Client: The site on this bacterial 1,4-alpha-glucan branching enzyme mixes hydrophobic side chains with lysines and arginines, across strands and loops. How does an antibody Fv cover the greasy parts while accommodating the charges?

The target is: MTASHTRTAEGKAHTTTDHEVIRDWAEERGGHPATVKATEEDGHAGILRIDFAPKDEGLDEISWDEFFRKFDESELAFLYQDETSDGKPSRFHKFVRRSSAG

The starting Fv is: VH: EVQLVQSGAEVKKPGASVKVSCKASGYTFTSYAMHWVRQAPGQGLEWIGGISVGDGEAKYRRKFQGRVTMTADTSTSTVYMELSSLRSEDTAVYYCTRETVGWFYVFFKYWGQGTLVTVSS VL: DVQVTQSPSSLSASVGDRVTITCRSSQSNSDSGVESYISWYLHKPGKAPQLLIYGNSNRASGVPDRFSGSGSGTDFTLTISSLQPEDFATYYCLQLYGFTWTFGQGTKVEIK

Co-folded model of the target and the binder:
Amino acid sequence: MTASHTRTAEGKAHTTTDHEVIRDWAEERGGHPATVKATEEDGHAGILRIDFAPKDEGLDEISWDEFFRKFDESELAFLYQDETSDGKPSRFHKFVRRSSAG
Amino acid sequence: EVQLVQSGAEVKKPGASVKVSCKASGYTFTSYAMHWVRQAPGQGLEWIGGISVGDGEAKYRRKFQGRVTMTADTSTSTVYMELSSLRSEDTAVYYCTRETVGWFYVFFKYWGQGTLVTVSS
Amino acid sequence: DVQVTQSPSSLSASVGDRVTITCRSSQSNSDSGVESYISWYLHKPGKAPQLLIYGNSNRASGVPDRFSGSGSGTDFTLTISSLQPEDFATYYCLQLYGFTWTFGQGTKVEIK
């Protein structure tokens, strides 16, 4: 145990591909799975988003199943932060690409 | 079409503050983060920070932490950057830029026209 | 803190020359299971920066095909296969690491 690892008040970025972690993080913050309307093709999700209230008219809400199918197909990872520097829940996140075979 | 229109040039004295605005149109304002980038004379581009417009949460480069505040007004689709305790080194052109996602990647495609901030005695 | 270093800092070239600019980052995202990538920008005095390349090698819409990008990990390259008079500009690479963005210091390309 070391006393030097307390990063007080600063949000630490995390990366995951675990669907349950992503869903839980989003739902705890009032977020819903969505896609940007303008990027949908043939009824399939395009660019993924988490839609936090208030409702964003440029987004279509989709199921978590469809969200994670696209997430995996696109080889995405979820970069996220649990807390702001003030210790409040953070909504800061990005979709980034998984490392290839490396 | 996406447009980012910034407020006009500012002249300030050392120790003052400046607040630059960036009015967005042509897209759903709350769906994309907004970032600020500056270029001082003879220097390169420098990222200052960014704001998640939907919830108002911001991240700043460590160098600016404590002197910069970014806010968003969803009713006017406008992002603000306020830089305090100005020094002559803060003389620069300040740009807003909207975060963009293309497939797997995040980058800066849309830019404001720039705002010159001059800090001189 | 991530450091991003471009080489060269400046260069002079003639119309028609092949120009190569490198970008080296002190940090790779690979340790966190994320692909390391950069984007390239062109910047002219009095104008906003213009996106050229994203995701290491993807040409942005409307960018001429003489511009190409390559690289991975910590080493990246922008190539202009045949320099044109309008390519006089300063070029920047940009990396995202965590939630922070870092520009390279820039490469000024001067046309003879």
């Amino acid at each position: 145990m070391t006393a030097s690892h307390t990063r007080t008040a600063e949000g630490k970025a995390h990366t995951t591909t675990d669907h349950e972690v992503i869903r839980d993080w989003a739902e705890e913050r009032g977020g819903h799975p969505a896609t940007v309307k303008a990027t949908e093709e043939d009824g399939h999700a395009g660019i993924l988003r988490i839609d936090f209230a208030p409702k964003d008219e440029g987004l279509d809400e989709i199921s978590w199943d469809e969200f994670f199918r696209k997430f995996d197909e696109s080889e995405l990872a979820f970069l996220y932060q649990d807390e702001t520097s003030d210790g409040k829940p953070s909504r800061f996140h990005k979709f980034v690409r998984r490392s290839s075979a490396g | 079409e996406v447009q980012l229109v910034q407020s006009g040039a500012e002249v300030k004295k050392p120790g003052a503050s400046v607040k630059v605005s960036c009015k967005a149109s042509g897209y759903t304002f709350t769906s994309y983060a907004m970032h600020w980038v500056r270029q001082a004379p003879g220097q390169g581009l420098e990222w200052i920070g960014g704001i998640s417009v939907g919830d108002g949460e911001a991240k700043y480069r460590r160098k600016f932490q404590g002197r910069v505040t970014m806010t968003a007004d969803t009713s006017t689709s406008t992002v603000y950057m306020e830089l305090s305790s100005l020094r002559s080194e803060d003389t620069a052109v300040y740009y807003c830029t909207r975060e963009t996602v293309g497939w797997f990647y995040v980058f800066f495609k849309y830019w404001g026209q720039g705002t010159l901030v001059t800090v001189s005695s | 803190d991530v450091q991003v270093t471009q080489s060269p800092s400046s260069l002079s070239a003639s119309v028609g020359d092949r120009v190569t600019i490198t970008c080296r980052s002190s940090q790779s995202n690979s340790d966190s299971g994320v692909e390391s990538y950069i984007s390239w920008y062109l910047h002219k005095p009095g104008k906003a920066p213009q996106l050229l390349i994203y995701g290491n090698s993807n040409r942005a819409s409307g960018v001429p095909d003489r511009f190409s990008g390559s690289g991975s990990g910590t080493d990246f390259t922008l190539t202009i296969s045949s320099l044109q008079p309008e390519d006089f500009a300063t070029y920047y690479c940009l990396q995202l690491y965590g939630f922070t963005w870092t520009f390279g210091q820039g490469t000024k390309v001067e046309i003879k």

Consultant: We can take it mutation by mutation. Every structure and binding change here is a computer prediction, not a laboratory measurement. Heavy and light denote the antibody's chains, and numbering runs sequentially along each chain.

Client: Does light V34D hurt binding?

Consultant: Yes, predicted binding suffers badly. In the parent sequence, this CDR-L1 valine rests against target T15 and V96. The mutant has no reliable pose, so the cause is an inference: burying a carboxylate there probably costs too much lost hydration.

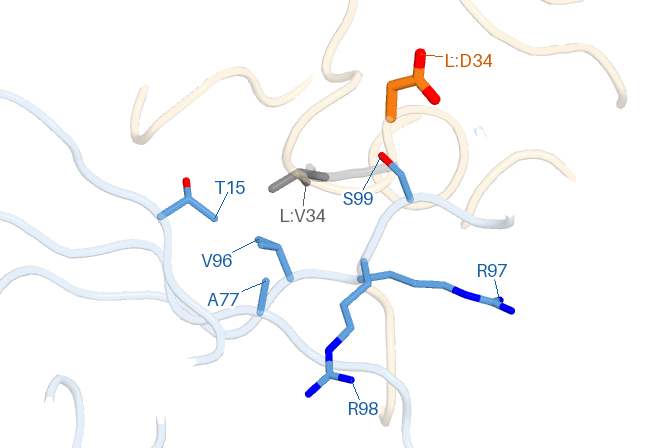
Light V34D is overlaid on the parent pose near target T15, V96 and R97, with the old side chain gray, the new one orange and target residues blue. Throughout, dashed lines are the polar contacts of just the one model drawn; the description keeps to bonds found in a majority of the models.

Client: What consequence does light F99K have?

Consultant: Binding is predicted to become much weaker. The CDR-L3 phenylalanine nestles among target A13, L79, Y80, Q81, F92, H93 and K94. With lysine, the antibody cannot be placed confidently. A flexible, charged chain seems a poor substitute for a ring in that partly hydrophobic niche.

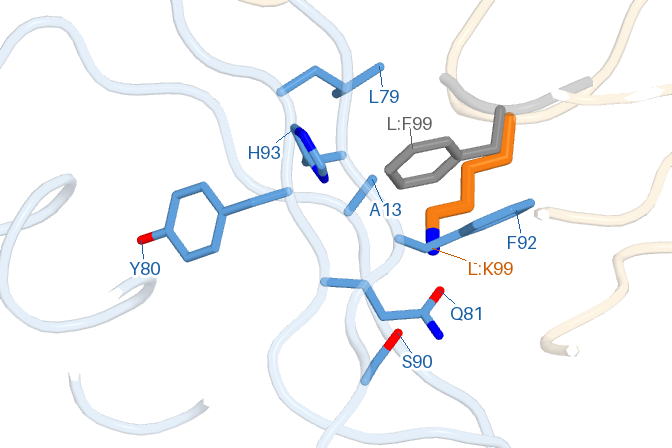
Light F99K is overlaid on the parent pose near target A13, L79, Y80 and F92.

Client: Is heavy W103Y harmful or helpful?

Consultant: Neither, going by the prediction. The CDR-H3 tryptophan leans on target K70, whereas tyrosine finds no lasting partner. Heavy T28 gains contact with target G58, and light F99 loses target Q81. The K70 contact looks dispensable, but the parent sequence stays as it is.

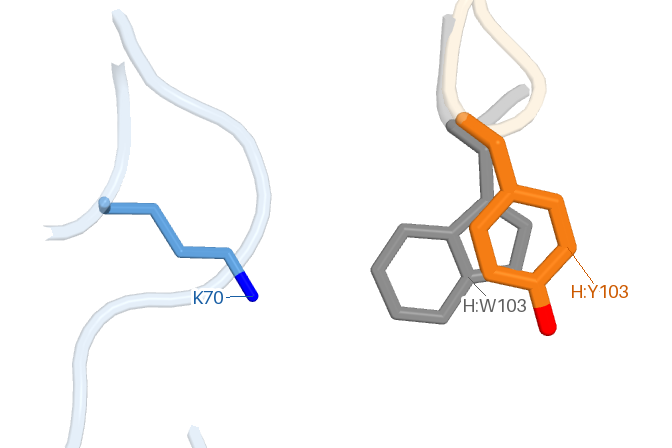
Heavy W103Y is shown with target K70.

Client: How would you rate light S32Y?

Consultant: Most likely neutral, as modelled. The CDR-L1 serine only grazes target T15, and the larger tyrosine makes no consistent contact. Heavy E57 loses a hydrogen bond to the target R91 backbone, at no evident cost. Serine stays.

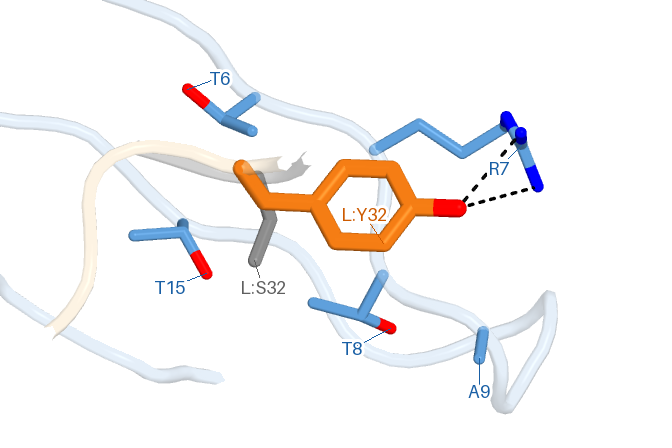
Light S32Y is shown with target T6 through A9 and T15.

Client: Does light F99H hurt binding?

Consultant: Yes, the predicted loss is large. Phenylalanine's packing around target L79, Y80 and F92 gives way to an uncertain pose. Histidine is aromatic but smaller and more polar, which suggests that a flat ring alone is insufficient.

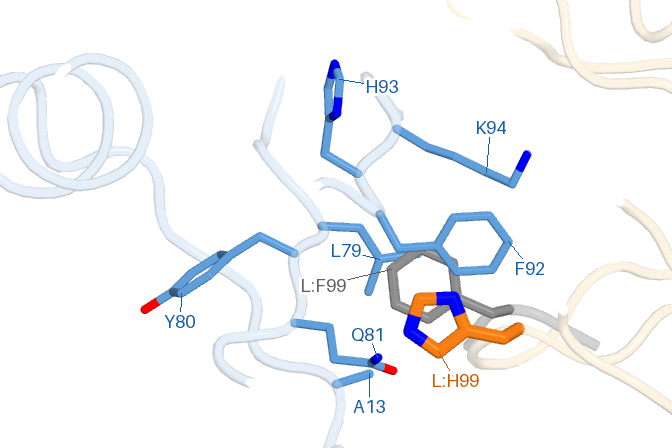
Light F99H is overlaid on the parent pose near target L79, Y80, F92 and H93.

Client: What does heavy F104Y do to binding?

Consultant: Predicted binding becomes stronger. The CDR-H3 phenylalanine lies against target S74 and R97; tyrosine keeps those neighbours and also reaches L76. Its hydroxyl plausibly extends the ring's reach while suiting the polar surroundings. Heavy Y104 joins the parent sequence.

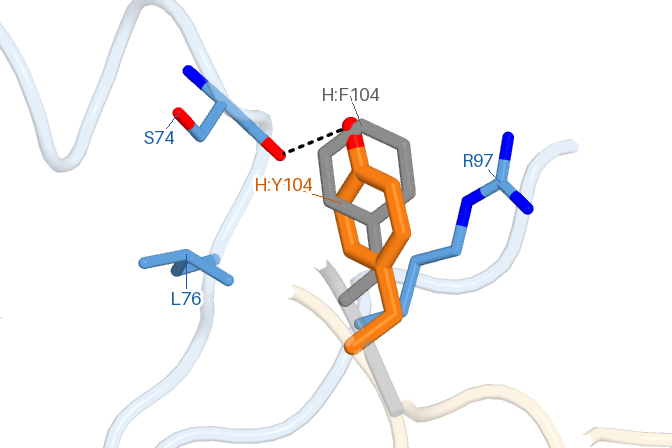
Heavy F104Y is shown with target S74, L76 and R97.

Client: On that background, is heavy W103Y harmful or helpful?

Consultant: Apparently neither, with computed binding about the same. Tryptophan now touches target G46, I47 and K70, and tyrosine keeps G46 and I47. Heavy E57 also loses its packing against target S90. Either ring seems adequate, and tryptophan remains.

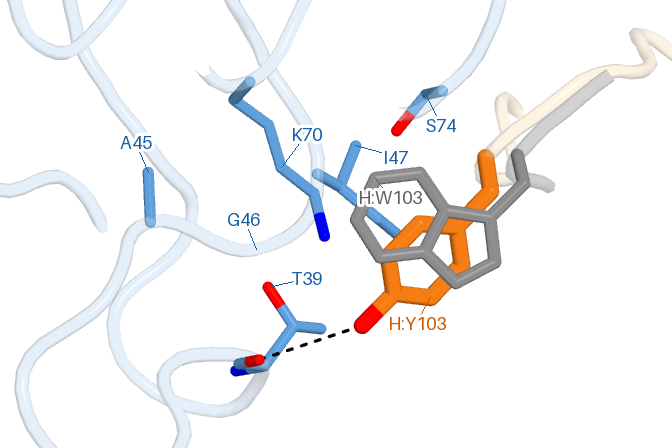
Heavy W103Y is shown with target G46, I47 and K70.

Client: Rate heavy T30H as a modification.

Consultant: Probably neutral for predicted binding. The CDR-H1 threonine just brushes target D56. Histidine hydrogen bonds to the backbone of target F52 and P54 and sits against A53 and P54. Heavy D55 gains a bond to the target R91 backbone, while heavy E57 loses packing with target S90. The added contacts bring no clear benefit, perhaps because such bonds merely replace bonds to water. The mutation is not kept.

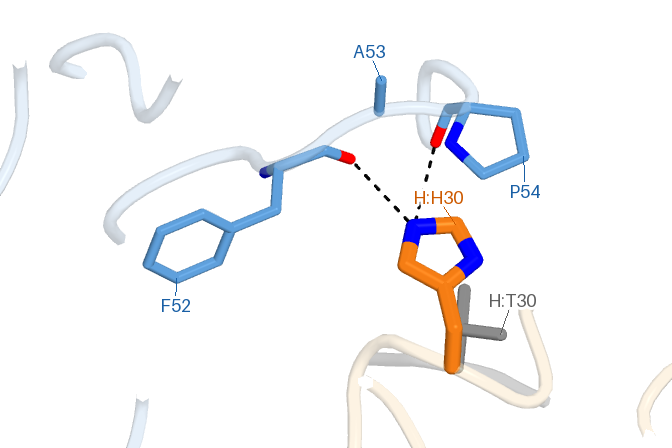
Heavy T30H is shown near target F52, A53 and P54, with the parent overlaid on the mutant's pose.

Client: Does heavy Y104D hurt binding?

Consultant: Yes, it weakens modelled binding. Tyrosine covers target S74, L76 and R97, while the aspartate mutant has no dependable pose. An acid might seem a natural partner for R97, but this position appears to need a ring's broad surface.

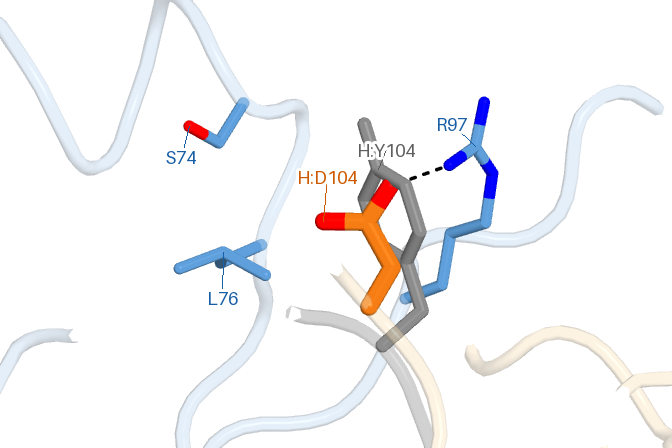
Heavy Y104D is shown with target S74, L76 and R97.

Client: What follows from light F99R?

Consultant: Much weaker binding is expected. The ring that fits between target A13, L79, F92 and their neighbours is gone, and no trustworthy arrangement emerges. As with lysine, burying a charge is the likely difficulty, possibly worsened by nearby target K94.

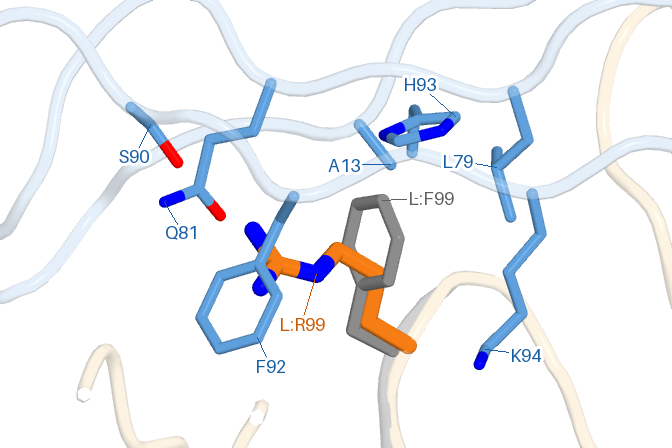
Light F99R is overlaid on the parent pose near target A13, L79, F92 and K94.

Client: Is heavy V106Y harmful or helpful?

Consultant: Very helpful, according to the prediction. The CDR-H3 valine hardly reaches target K94. Tyrosine packs against K94 and F95 and hydrogen bonds to the F95 backbone, apparently filling space and anchoring itself to the strand.

Around it, heavy Y104 gains contact with target V96 and a hydrogen bond to R97, while heavy Y105 loses its bond to that arginine. Light E35 gains packing with target S99 but loses its R97 salt bridge, and light V34 leaves target T15. Heavy Y106 is carried forward.

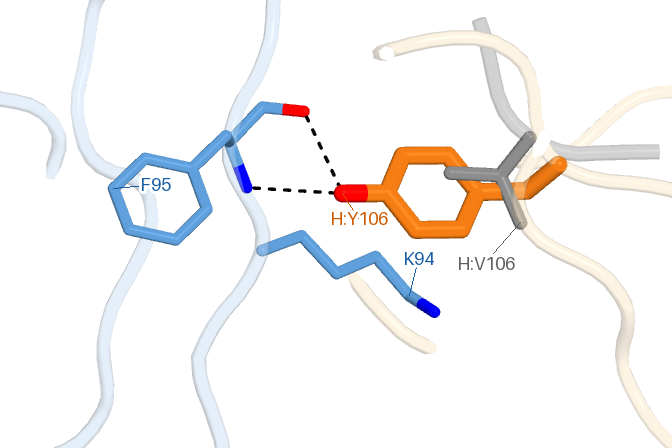
Heavy V106Y is shown with target K94 and F95.

Client: How does heavy Y106N rate?

Consultant: Most likely harmful, as predicted binding falls. Asparagine only skims target K94 and F95, losing tyrosine's packing and backbone bond, and light E35 loses its packing with target S99. Like valine, it is probably too short, despite being able to hydrogen bond.

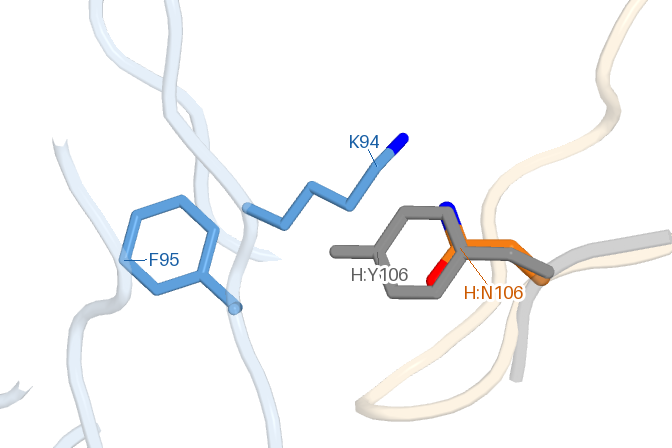
Heavy Y106N is shown with target K94 and F95.

Client: Does heavy D55F hurt binding?

Consultant: No, computed binding is essentially unchanged. The CDR-H2 aspartate sits against target R91; phenylalanine does too, and adds target F52. Neither the charge nor the extra packing seems decisive, and the parent sequence keeps aspartate.

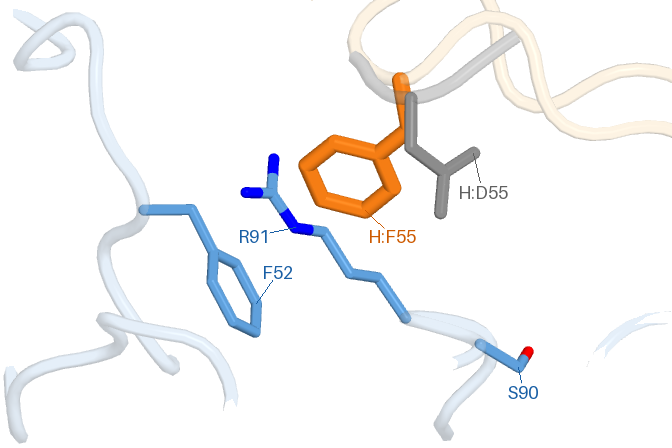
Heavy D55F is shown with target F52, S90 and R91.

Client: What consequence does light G33I have?

Consultant: Binding is predicted to weaken. This CDR-L1 glycine hydrogen bonds through its backbone to target S99. Isoleucine keeps the backbone-to-backbone bond and touches target T15, but loses glycine's additional bond to S99. Light E35 also loses its backbone pairing with target R97 and its packing with S99. A branched side chain may distort a loop shape that glycine allows.

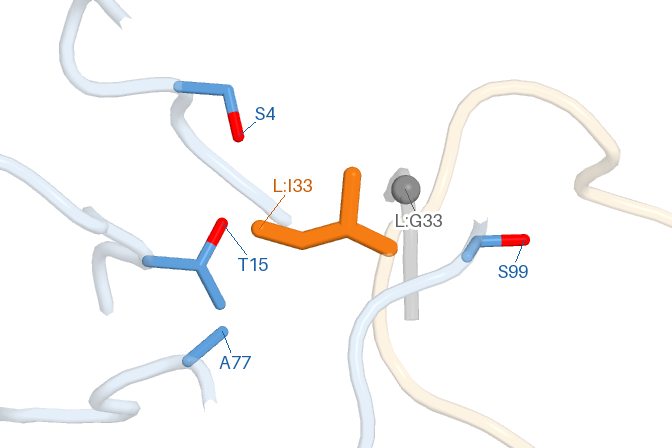
Light G33I is shown with target S4, T15, A77 and S99.

Client: Is heavy G102L harmful or helpful?

Consultant: Helpful, the prediction suggests. Neither glycine nor leucine at this CDR-H3 position touches the target consistently, so direct contacts do not explain the gain. Elsewhere, the backbones of heavy D55 and A58 gain hydrogen bonds to target R7, and heavy E57 meets target A9. Heavy K59 loses its bond to target Q81, and heavy W103 and Y104 lose target K70 and V96, respectively. Leucine might act by restricting the loop's shape. It enters the parent sequence.

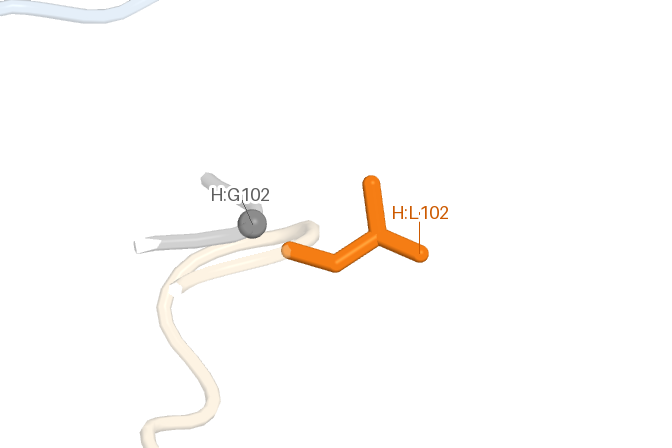
Heavy G102L is shown with no target residue close enough to draw.

Client: How would you rate light F99W?

Consultant: Most likely very harmful to predicted binding. Tryptophan touches the same target residues as phenylalanine: A13, L79, Y80, F92, H93 and K94. Farther off, heavy T28 and S52 pick up target D56 and F92, respectively, heavy D55 trades its bond to target R7 for one to the R91 backbone, and heavy E57 loses packing with target A9 and S90. These changes do not clearly explain so large a loss, though the bigger ring may fit poorly and shift the antibody. Phenylalanine stays.

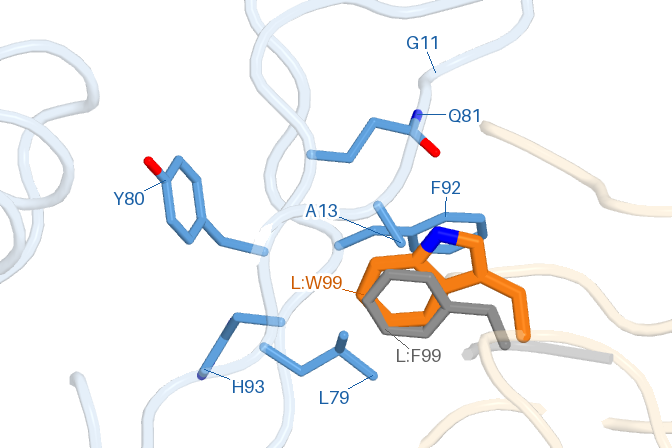
Light F99W is shown with target A13, L79, Y80, F92 and H93.

Client: Which sequence ranks highest overall?

Consultant: The one carrying heavy G102L/F104Y/V106Y. Its predicted binding is far better than that of the starting Fv, and its interface is modelled with confidence.

Its sequence is: VH: EVQLVQSGAEVKKPGASVKVSCKASGYTFTSYAMHWVRQAPGQGLEWIGGISVGDGEAKYRRKFQGRVTMTADTSTSTVYMELSSLRSEDTAVYYCTRETVLWYYYFFKYWGQGTLVTVSS VL: DVQVTQSPSSLSASVGDRVTITCRSSQSNSDSGVESYISWYLHKPGKAPQLLIYGNSNRASGVPDRFSGSGSGTDFTLTISSLQPEDFATYYCLQLYGFTWTFGQGTKVEIK

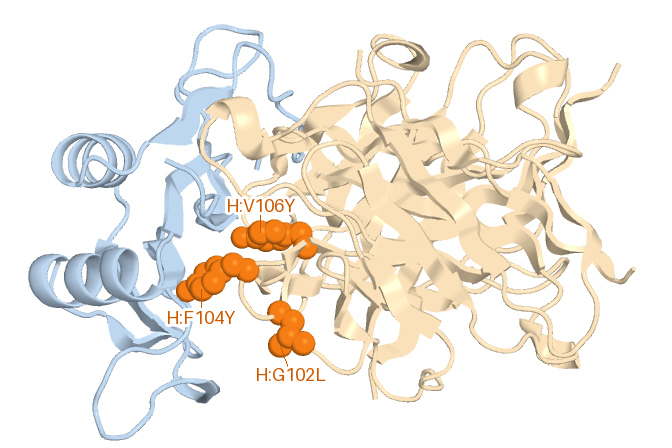
The whole final complex shows the target in pale blue and the antibody in pale orange, with side chains that differ from the start as orange spheres.

Client: So what does this target want from a binder?

Consultant: The predictions favor well-fitted aromatic rings along the target stretch from F92 to R97. Light 99 prefers phenylalanine to every alternative tried. Heavy 106 favors tyrosine, long enough to lie against target K94 and bond to the F95 backbone. Heavy 104 also favors tyrosine, which in the final complex contacts target I47, L76, F95 and R97 and bonds to the L48 backbone. Leucine at heavy 102 seems to help indirectly.

In CDR-L1, they favor glycine at light 33, pairing with the target S99 backbone, and valine at light 34, against target V96. Acids meet the nearby charges, heavy E99 with target K94 and light E35 with target R97, while CDR-H2 lies along target R7, A9 and S90 through F92. No mutant isolates the value of those salt bridges.

The predictions argue against charge at light 34, light 99 or heavy 104, a larger or more polar ring at light 99, a bulky residue at light 33, and short side chains at heavy 106. The substitutions at heavy 30, 55 and 103 and light 32 matter little, even where they add contacts.